Student: The target is 2-amino-4-hydroxy-6-hydroxymethyldihydropteridine pyrophosphokinase: MKTVYLGLGSNIGERIAYIEEAVKCIKEIRNTEFETASRLYETEPWGVTSENNYLNCVVKIRTSLKAEELMTEVKQLEKKLGRTENIRWSDREIDIDILFYGDEIVRNETVIIPHSFIEKRKFVLVPLSEIAGDFIHPELNKSIRDLLNETDDKLKVEPYKTVKI

The starting design is an 81-residue minibinder: SREKEIFEELLRIYREFKENGGDLKDLAEKMLEALGDDISPSELKKIVKKYAGEDFEEAWEVFAEADWFASRYGREIRRQR

In silico complex, binder last:
């Protein structure tokens, strides 16, 4: 089985409810075992304060699905939990990203792993460091803790209501 | 074509960011500007397949980032334009 870290985010509507339902559905993915989740964190998008602030967390799972199979499951969950009419880019109630799939590096039509620019995204690094601070980024060869300490991302990321999923 | 011009502009923006570094917000703003309001995710994917072929990993990185920014931040930026 492979250790996988998923990033979850929501910035529309009942954000906590979307994230909670996403975690519930992730626990039901075939050939997959849920291990833990980080706290919820809140970030302001682009300096605008509104109900459009993101809530983010990271979940750790183990799976025997291939990376592309897991991506298919994740995309199906996003559609199940939100709107996906294919007229133009539209906001989703929930975003689910594969951050890491073991130590694999894959770039194709189906999947990009590790997720790009993790070292520049505090909204990823903060929750990820909570549950995987010692994990080594396979391309950058640095721990998540070191990437967080070194990042130049100044975006404010704070715990949200100390709710644990 | 219009779609080819969009992809080439996204690729140029992405390469400059990779080479020079900078703020992800600036990258997102430039990519969303290049995408405009007229192209769908499936249309962009078709252009990437047609233009890049299966072995052009950078083209798929560009697609993934453009899709990610459009999905996550597009509402706020498009509203401000």
């Amino acid at each position: 089985m492979k250790t996988v870290y998923l990033g979850l985010g929501s910035n529309i509507g009942e954000r906590i409810a979307y994230i909670e339902e996403a975690v519930k559905c992730i626990k039901e993915i075939r050939n997959t075992e849920f291990e833990t989740a980080s706290r919820l964190y809140e970030t302001e998008p682009w300096g605008v304060t509104s109900e459009n602030n993101y809530l983010n967390c990271v979940v750790k799972i183990r799976t025997s699905l291939k990376a592309e199979e897991l991506m298919t499951e994740v995309k199906q969950l996003e559609k199940k939990l939100g709107r996906t009419e294919n007229i133009r880019w539209s906001d989703r109630e929930i975003d689910i990203d594969i951050l890491f799939y073991g130590d694999e590096i894959v770039r194709n039509e189906t999947v990009i792993i590790p997720h790009s620019f993790i070292e520049k995204r505090k909204f990823v690094l903060v929750p990820l460091s909570e549950i995987a601070g010692d994990f080594i980024h396979p391309e950058l060869n640095k721990s998540i803790r070191d990437l967080l300490n070194e990042t130049d991302d100044k975006l404010k990321v704070e715990p949200y209501k100390t709710v644990k999923i | 074509s219009r779609e080819k011009e969009i992809f080439e502009e996204l690729l140029r923006i992405y390469r400059e960011f990779k080479e020079n570094g900078g703020d992800l917000k600036d990258l997102a703003e430039k990519m969303l500007e290049a995408l405009g309001d007229d192209i769908s995710p499936s249309e962009l994917k078709k252009i990437v397949k047609k233009y890049a072929g299966e072995d052009f990993e950078e083209a798929w990185e560009v697609f993934a980032e453009a899709d990610w920014f459009a999905s996550r931040y597009g509402r706020e930026i498009r509203r401000q334009r």

Where do they meet?

Tutor: The binder's fourth helix runs past target Y54, R92, H115 and F123, while its first two helices meet target F117 and K120. Target loops contribute W46, W89 and R107 to E109. All structures here are computed, and every verdict on binding comes from scoring them, not from measurement.

Student: What does W60F/E61K do? In helix 4, W60 rests on target N108 and E109, and E61 forms a salt bridge with target R107.

Tutor: It is predicted to weaken binding greatly. No reliable pose emerges, so there are no new contacts to read. Lysine may repel target R107, but either mutation could be responsible.

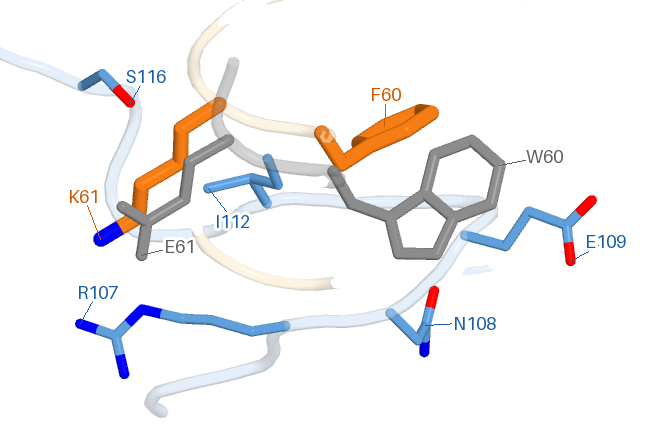
W60F/E61K near target R107, N108 and E109, with old side chains gray, new ones orange and target residues blue. These views use one predicted model apiece and draw its polar contacts as dashes; the discussion ignores those that don't recur across predictions.

Student: And F63Y/S71W, also in helix 4? F63 has no consistent target contact, and S71 touches target R92.

Tutor: This variant is predicted to bind more tightly and becomes the best design so far. Y63 still has no regular partner. W71 lies against target G9, S10, N11, Y54, D91, R92 and D95, with hydrogen bonds involving N11 and Y54. The large ring probably fills space that serine leaves empty, though the two mutations are not separated.

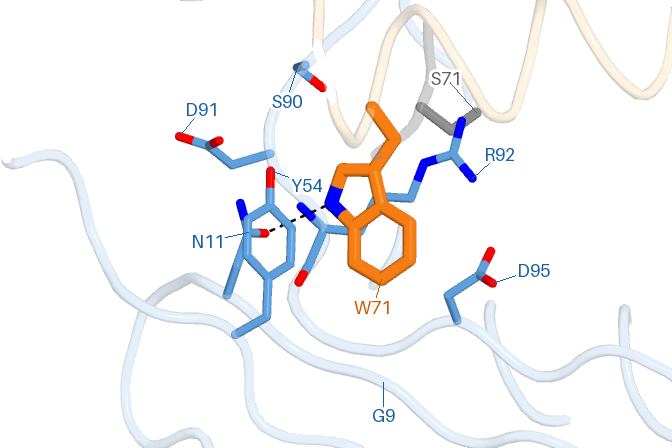
S71W among target G9, N11, Y54, D91, R92 and D95.

Student: From there, what about S40T/D67K? S40, in a loop, touches target I87. D67, in helix 4, meets target W89 and forms a salt bridge with target R92.

Tutor: It ranks lower. T40 only grazes target W89. K67 keeps its W89 contact but loses the bridge and sits near target K75 and R83, so repulsion between positive charges may contribute.

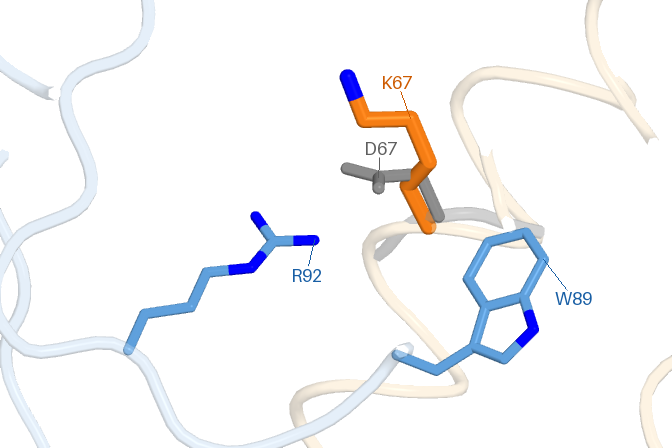
D67K beside target W89 and R92.

Student: How does D67V/R72Q fare? It replaces that same aspartate, plus R72, which hydrogen-bonds to target T43 and N56 and leans on target Y54 and F123.

Tutor: It is predicted to be strongly deleterious, and no dependable pose is found. Valine cannot form a salt bridge and glutamine lacks arginine's reach and charge, so both losses may matter.

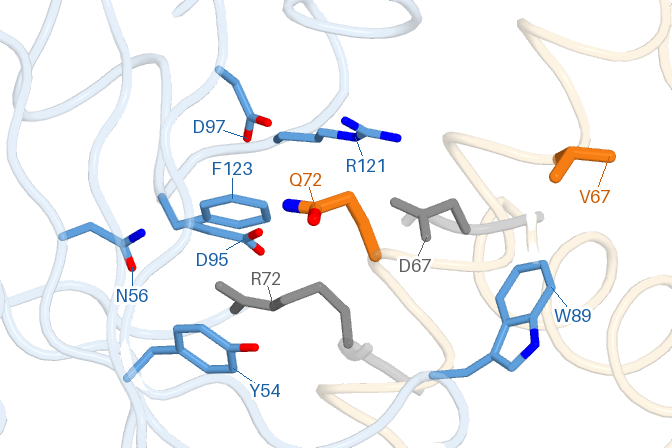
D67V/R72Q near target Y54, N56, W89 and F123.

Student: What of S40K/Y73W? S40 touches target I87, and Y73 in helix 4 lies against target W46.

Tutor: The pair is far inferior by the score. K40 finds no lasting partner, while W73 still meets target W46. Binder W71 loses target N11, and binder D67 its backbone hydrogen bond with target R92, suggesting that helix 4 sits less well.

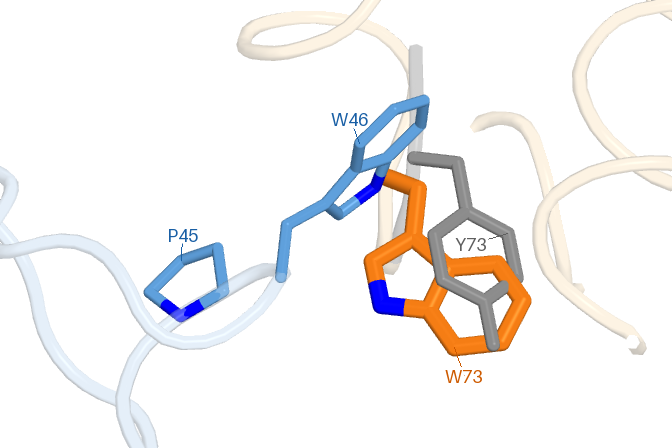
Y73W next to target P45 and W46.

Student: Take E57Y/W71L. E57 in helix 4 touches target R107, and W71 occupies the pocket around target N11 and Y54.

Tutor: Predicted binding is much weaker. Y57 keeps target R107, but L71 reaches only target R92 and D95. Leucine is smaller and its side chain cannot hydrogen-bond, a plausible cause, although Y57 may share the blame.

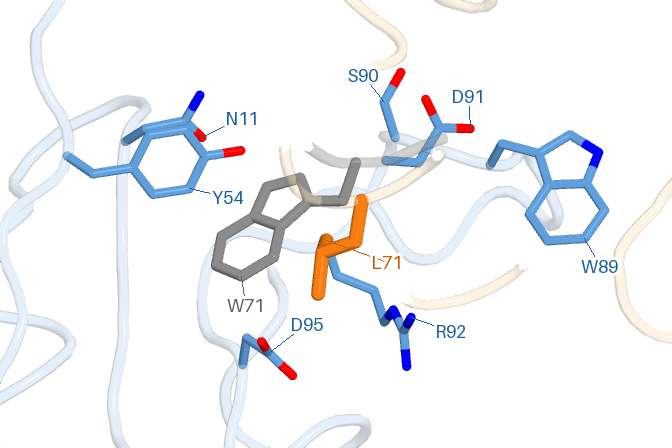
W71L among target N11, Y54, R92 and D95.

Student: E57D/W60F changes the residues facing target R107, N108 and E109. What happens?

Tutor: It ranks far lower. Both new side chains keep the old partners, so the contacts don't explain the drop. W60F has now appeared in two poor variants, but never alone.

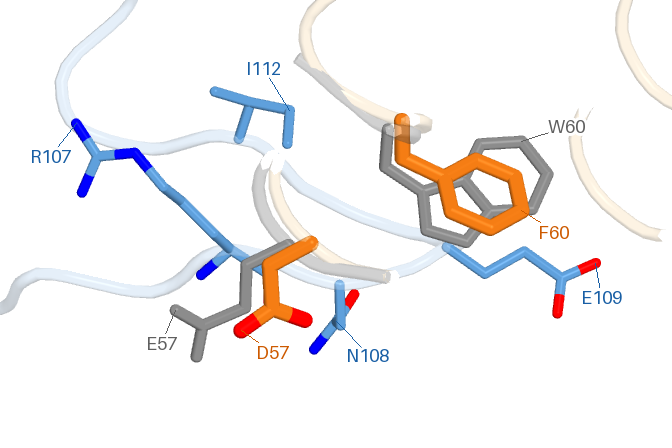
E57D/W60F beside target R107, N108 and E109.

Student: In helix 2, K25 touches target W46 and L35 touches target W89. How about K25Y/L35I?

Tutor: That is predicted to weaken binding. Y25 has no stable target contact, I35 just brushes W89, and binder W71 loses target N11. The original flexible lysine and leucine may reach these rings more easily.

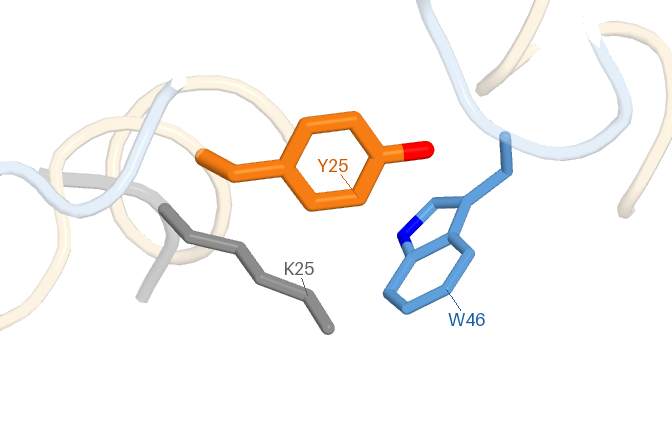
K25Y near target W46.

Student: And P41I/E57W? P41 in helix 3 rests against target W89, and E57 against target R107.

Tutor: This variant is predicted to bind far more weakly. I41 loses steady contact with the target. W57 reaches target R107 and N108, but binder W60 loses N108 and binder K45 loses target E109. The added bulk may displace neighbours, and removing proline may alter the start of helix 3.

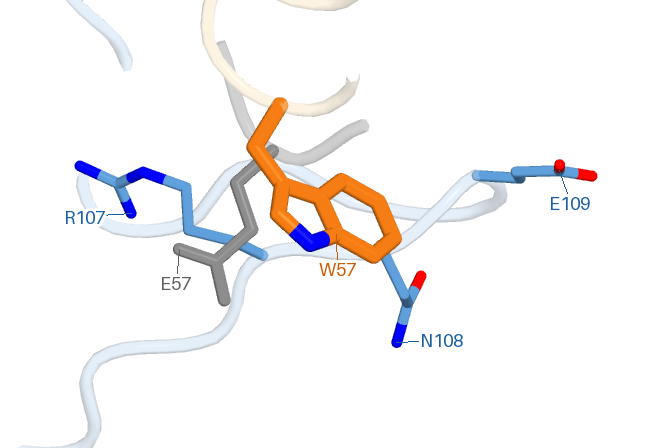
E57W beside target R107, N108 and E109.

Student: What does G22W/E76W give? G22, in a loop, makes a backbone hydrogen bond to target K120, and E76 in helix 4 touches target W46 and G47.

Tutor: A much lower rank. W22 hardly meets target K120, W76 only skims target T49, and binder R75 loses its salt bridge with target D91. Neither ring seems to find a pocket, and the loop may need glycine's backbone freedom.

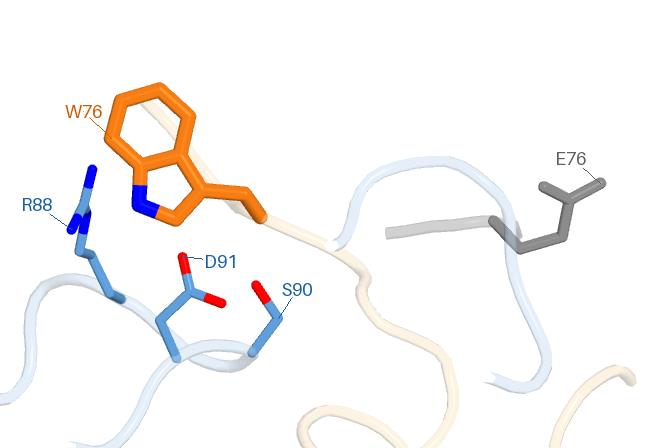
E76W with target R88, S90 and D91, the old binder laid onto the new pose.

Student: Consider L27Y/W68Q. L27 in helix 2 contacts target F117. W68 in helix 4 hydrogen-bonds to target D97 and lies against target H115 and F123.

Tutor: It is predicted to be highly deleterious. Y27 keeps target F117 and Q68 hydrogen-bonds to target H115 and R121, but the pose shifts and binder L24 loses target F117 and K120. The larger tyrosine may crowd that patch, though glutamine's part cannot be separated.

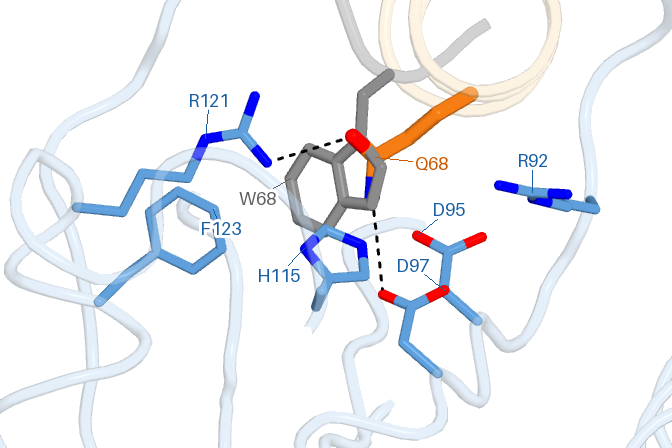
W68Q among target D97, H115, R121 and F123.

Student: How does F69L/E76V do? In helix 4, F69 grazes target R121, and E76 touches target W46 and G47.

Tutor: It is predicted to strengthen binding and is now the best design so far. L69 also only grazes target R121, and V76 keeps target W46. Elsewhere, binder K18, A64 and W68 gain target F117, I112 and L99 respectively. A subtle reseating may help, but the contacts don't show which mutation is responsible.

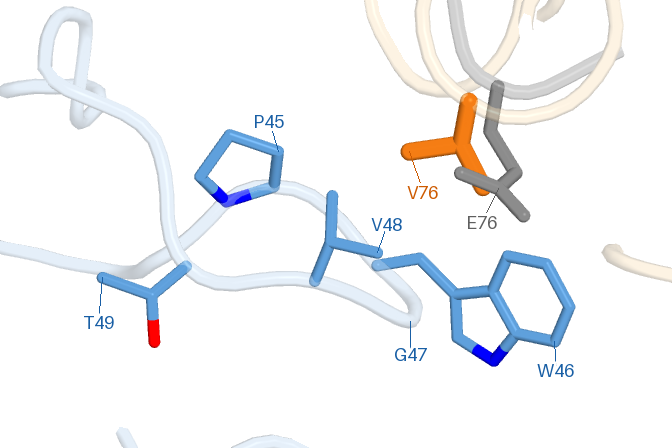
E76V near target P45, W46 and G47.

Student: On that design, what about W71R/V76E? W71 fills its pocket by target N11 and Y54, and V76 touches target W46.

Tutor: The variant is inferior by the score. R71 forms salt bridges with target D95 and D97, but sits near the positive target R92 and gives up the ring's packing. E76 has no consistent contact here. The bridges apparently don't repay what is lost.

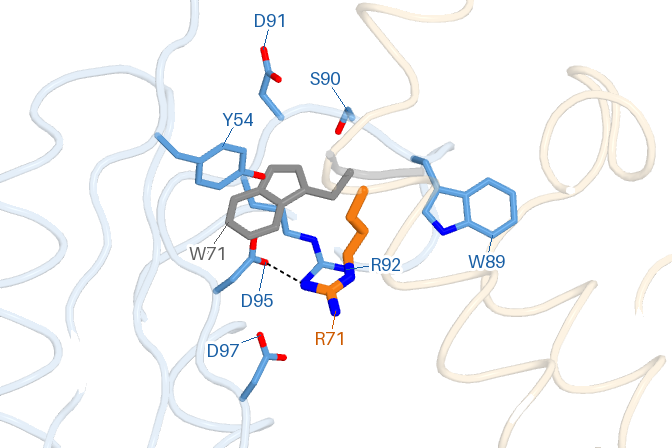
W71R among target Y54, R92, D95 and D97.

Student: And A70M/R75K in helix 4? A70 touches target W89, while R75 hydrogen-bonds to target S50 and forms a salt bridge with target D91.

Tutor: These are predicted to be deleterious together. M70 still meets W89, and K75 pairs with target E51 and D91 but lacks the S50 bond. Binder K18 and W68 lose target F117 and L99. Methionine may be too bulky, or lysine a poorer hydrogen-bonder than arginine.

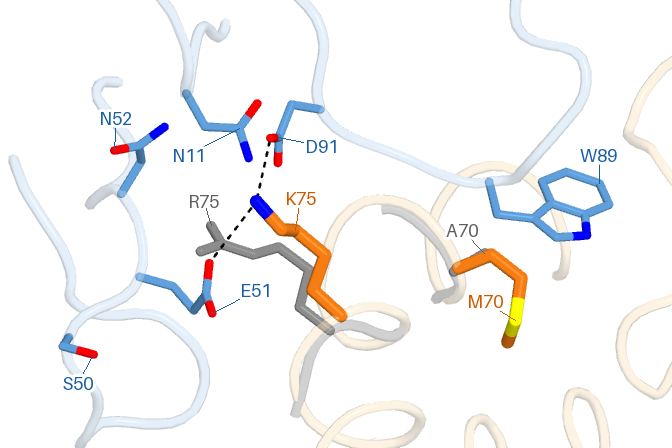
A70M/R75K near target S50, E51, W89 and D91.

Student: What about V62A/W71R? V62 in helix 4 has no regular target contact, and W71 again starts in its pocket.

Tutor: It ranks lower. A62 makes no steady contact either. R71 touches target W89 and bridges to target D95 and D97, but lies near target K75. Two variants sharing W71R now fall behind, suggesting that this pocket prefers the ring to a positive charge.

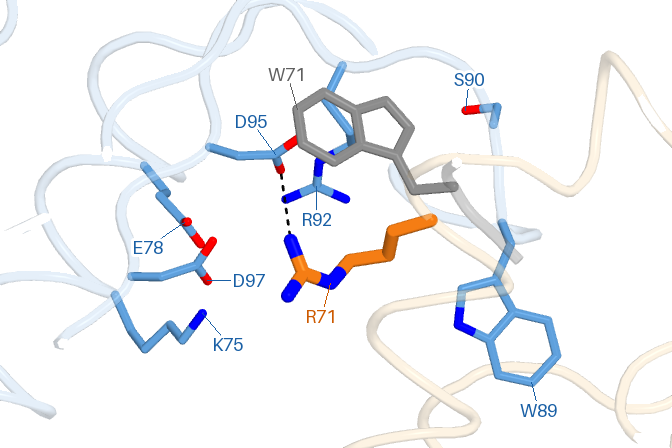
W71R near target K75, W89, D95 and D97.

Student: How does W68N/V76E turn out? W68 hydrogen-bonds to target D97 and H115 and also contacts target L99, R121, F123 and V124. V76 touches target W46.

Tutor: It is predicted to be beneficial and becomes the best design so far. N68 keeps just a hydrogen bond to target H115, and E76 touches target W46. Binder D67 no longer sits near the like-charged target D95, which may help, but the contacts don't fully explain the gain. Glutamine at 68 accompanied a large drop alongside L27Y, so shrinking this residue is no general rule.

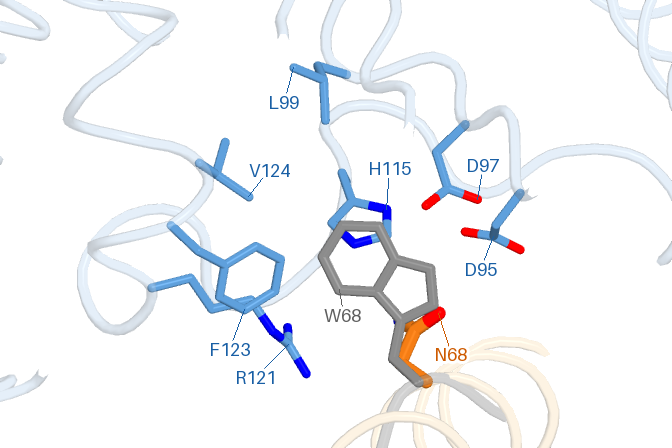
W68N among target D97, L99, H115, R121 and F123.

Student: From there, what does E65M/W71S do? E65 in helix 4 touches target F117 and forms a salt bridge with target R121, and W71 holds its pocket.

Tutor: It is predicted to weaken binding sharply. M65 keeps target F117 without the bridge, S71 scarcely reaches target S90 and R92, and binder Y14 and K18 lose target F117. The vacated pocket and the missing charge probably both cost something.

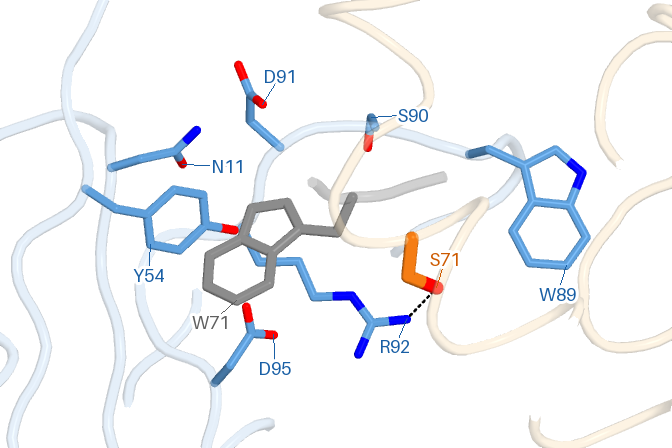
W71S among target N11, Y54, S90 and R92.

Student: Which design is best overall?

Tutor: The one carrying F63Y/W68N/F69L/S71W, with position 76 back at glutamate. It ranks far higher than the start, and its interface is predicted with confidence: SREKEIFEELLRIYREFKENGGDLKDLAEKMLEALGDDISPSELKKIVKKYAGEDFEEAWEVYAEADNLAWRYGREIRRQR

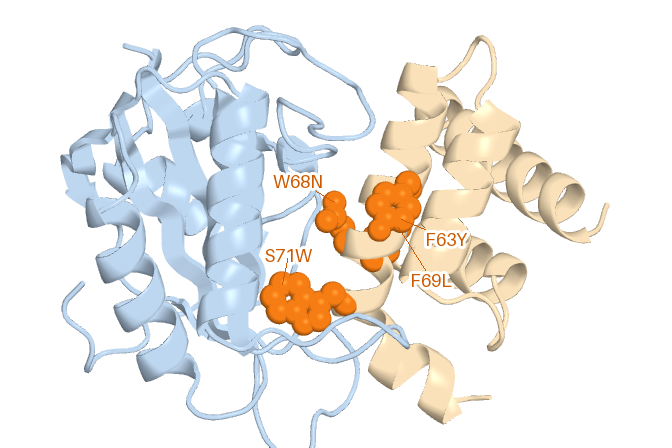
The whole final complex, with the target pale blue, the binder pale orange and side chains that differ from the start as orange spheres.

Student: So what does this target want from a binder?

Tutor: Most clearly, the predictions favor tryptophan at binder position 71, in the pocket around target N11, Y54 and R92. Every variant replacing it ranks lower. They also favor acidic binder residues facing target arginines: E61 with R107, E65 with R121 and D67 with R92. Binder R72 supplies hydrogen bonds to target T43 and N56, and binder R75 pairs with target D91.

Around that core, the favored design covers target F117 with binder Y14, F17 and L24, target W89 with binder L35, P41 and A70, and target W46 with binder K25 and Y73. Binder position 68 can be a small polar residue bonding to target H115, and 76 accepts glutamate or valine.

The predictions discourage positive charge at binder positions 61, 67 and 71, bulky rings at 22, 57 and 76, and phenylalanine in place of W60. Since the mutations all come in pairs, each of these preferences remains an inference.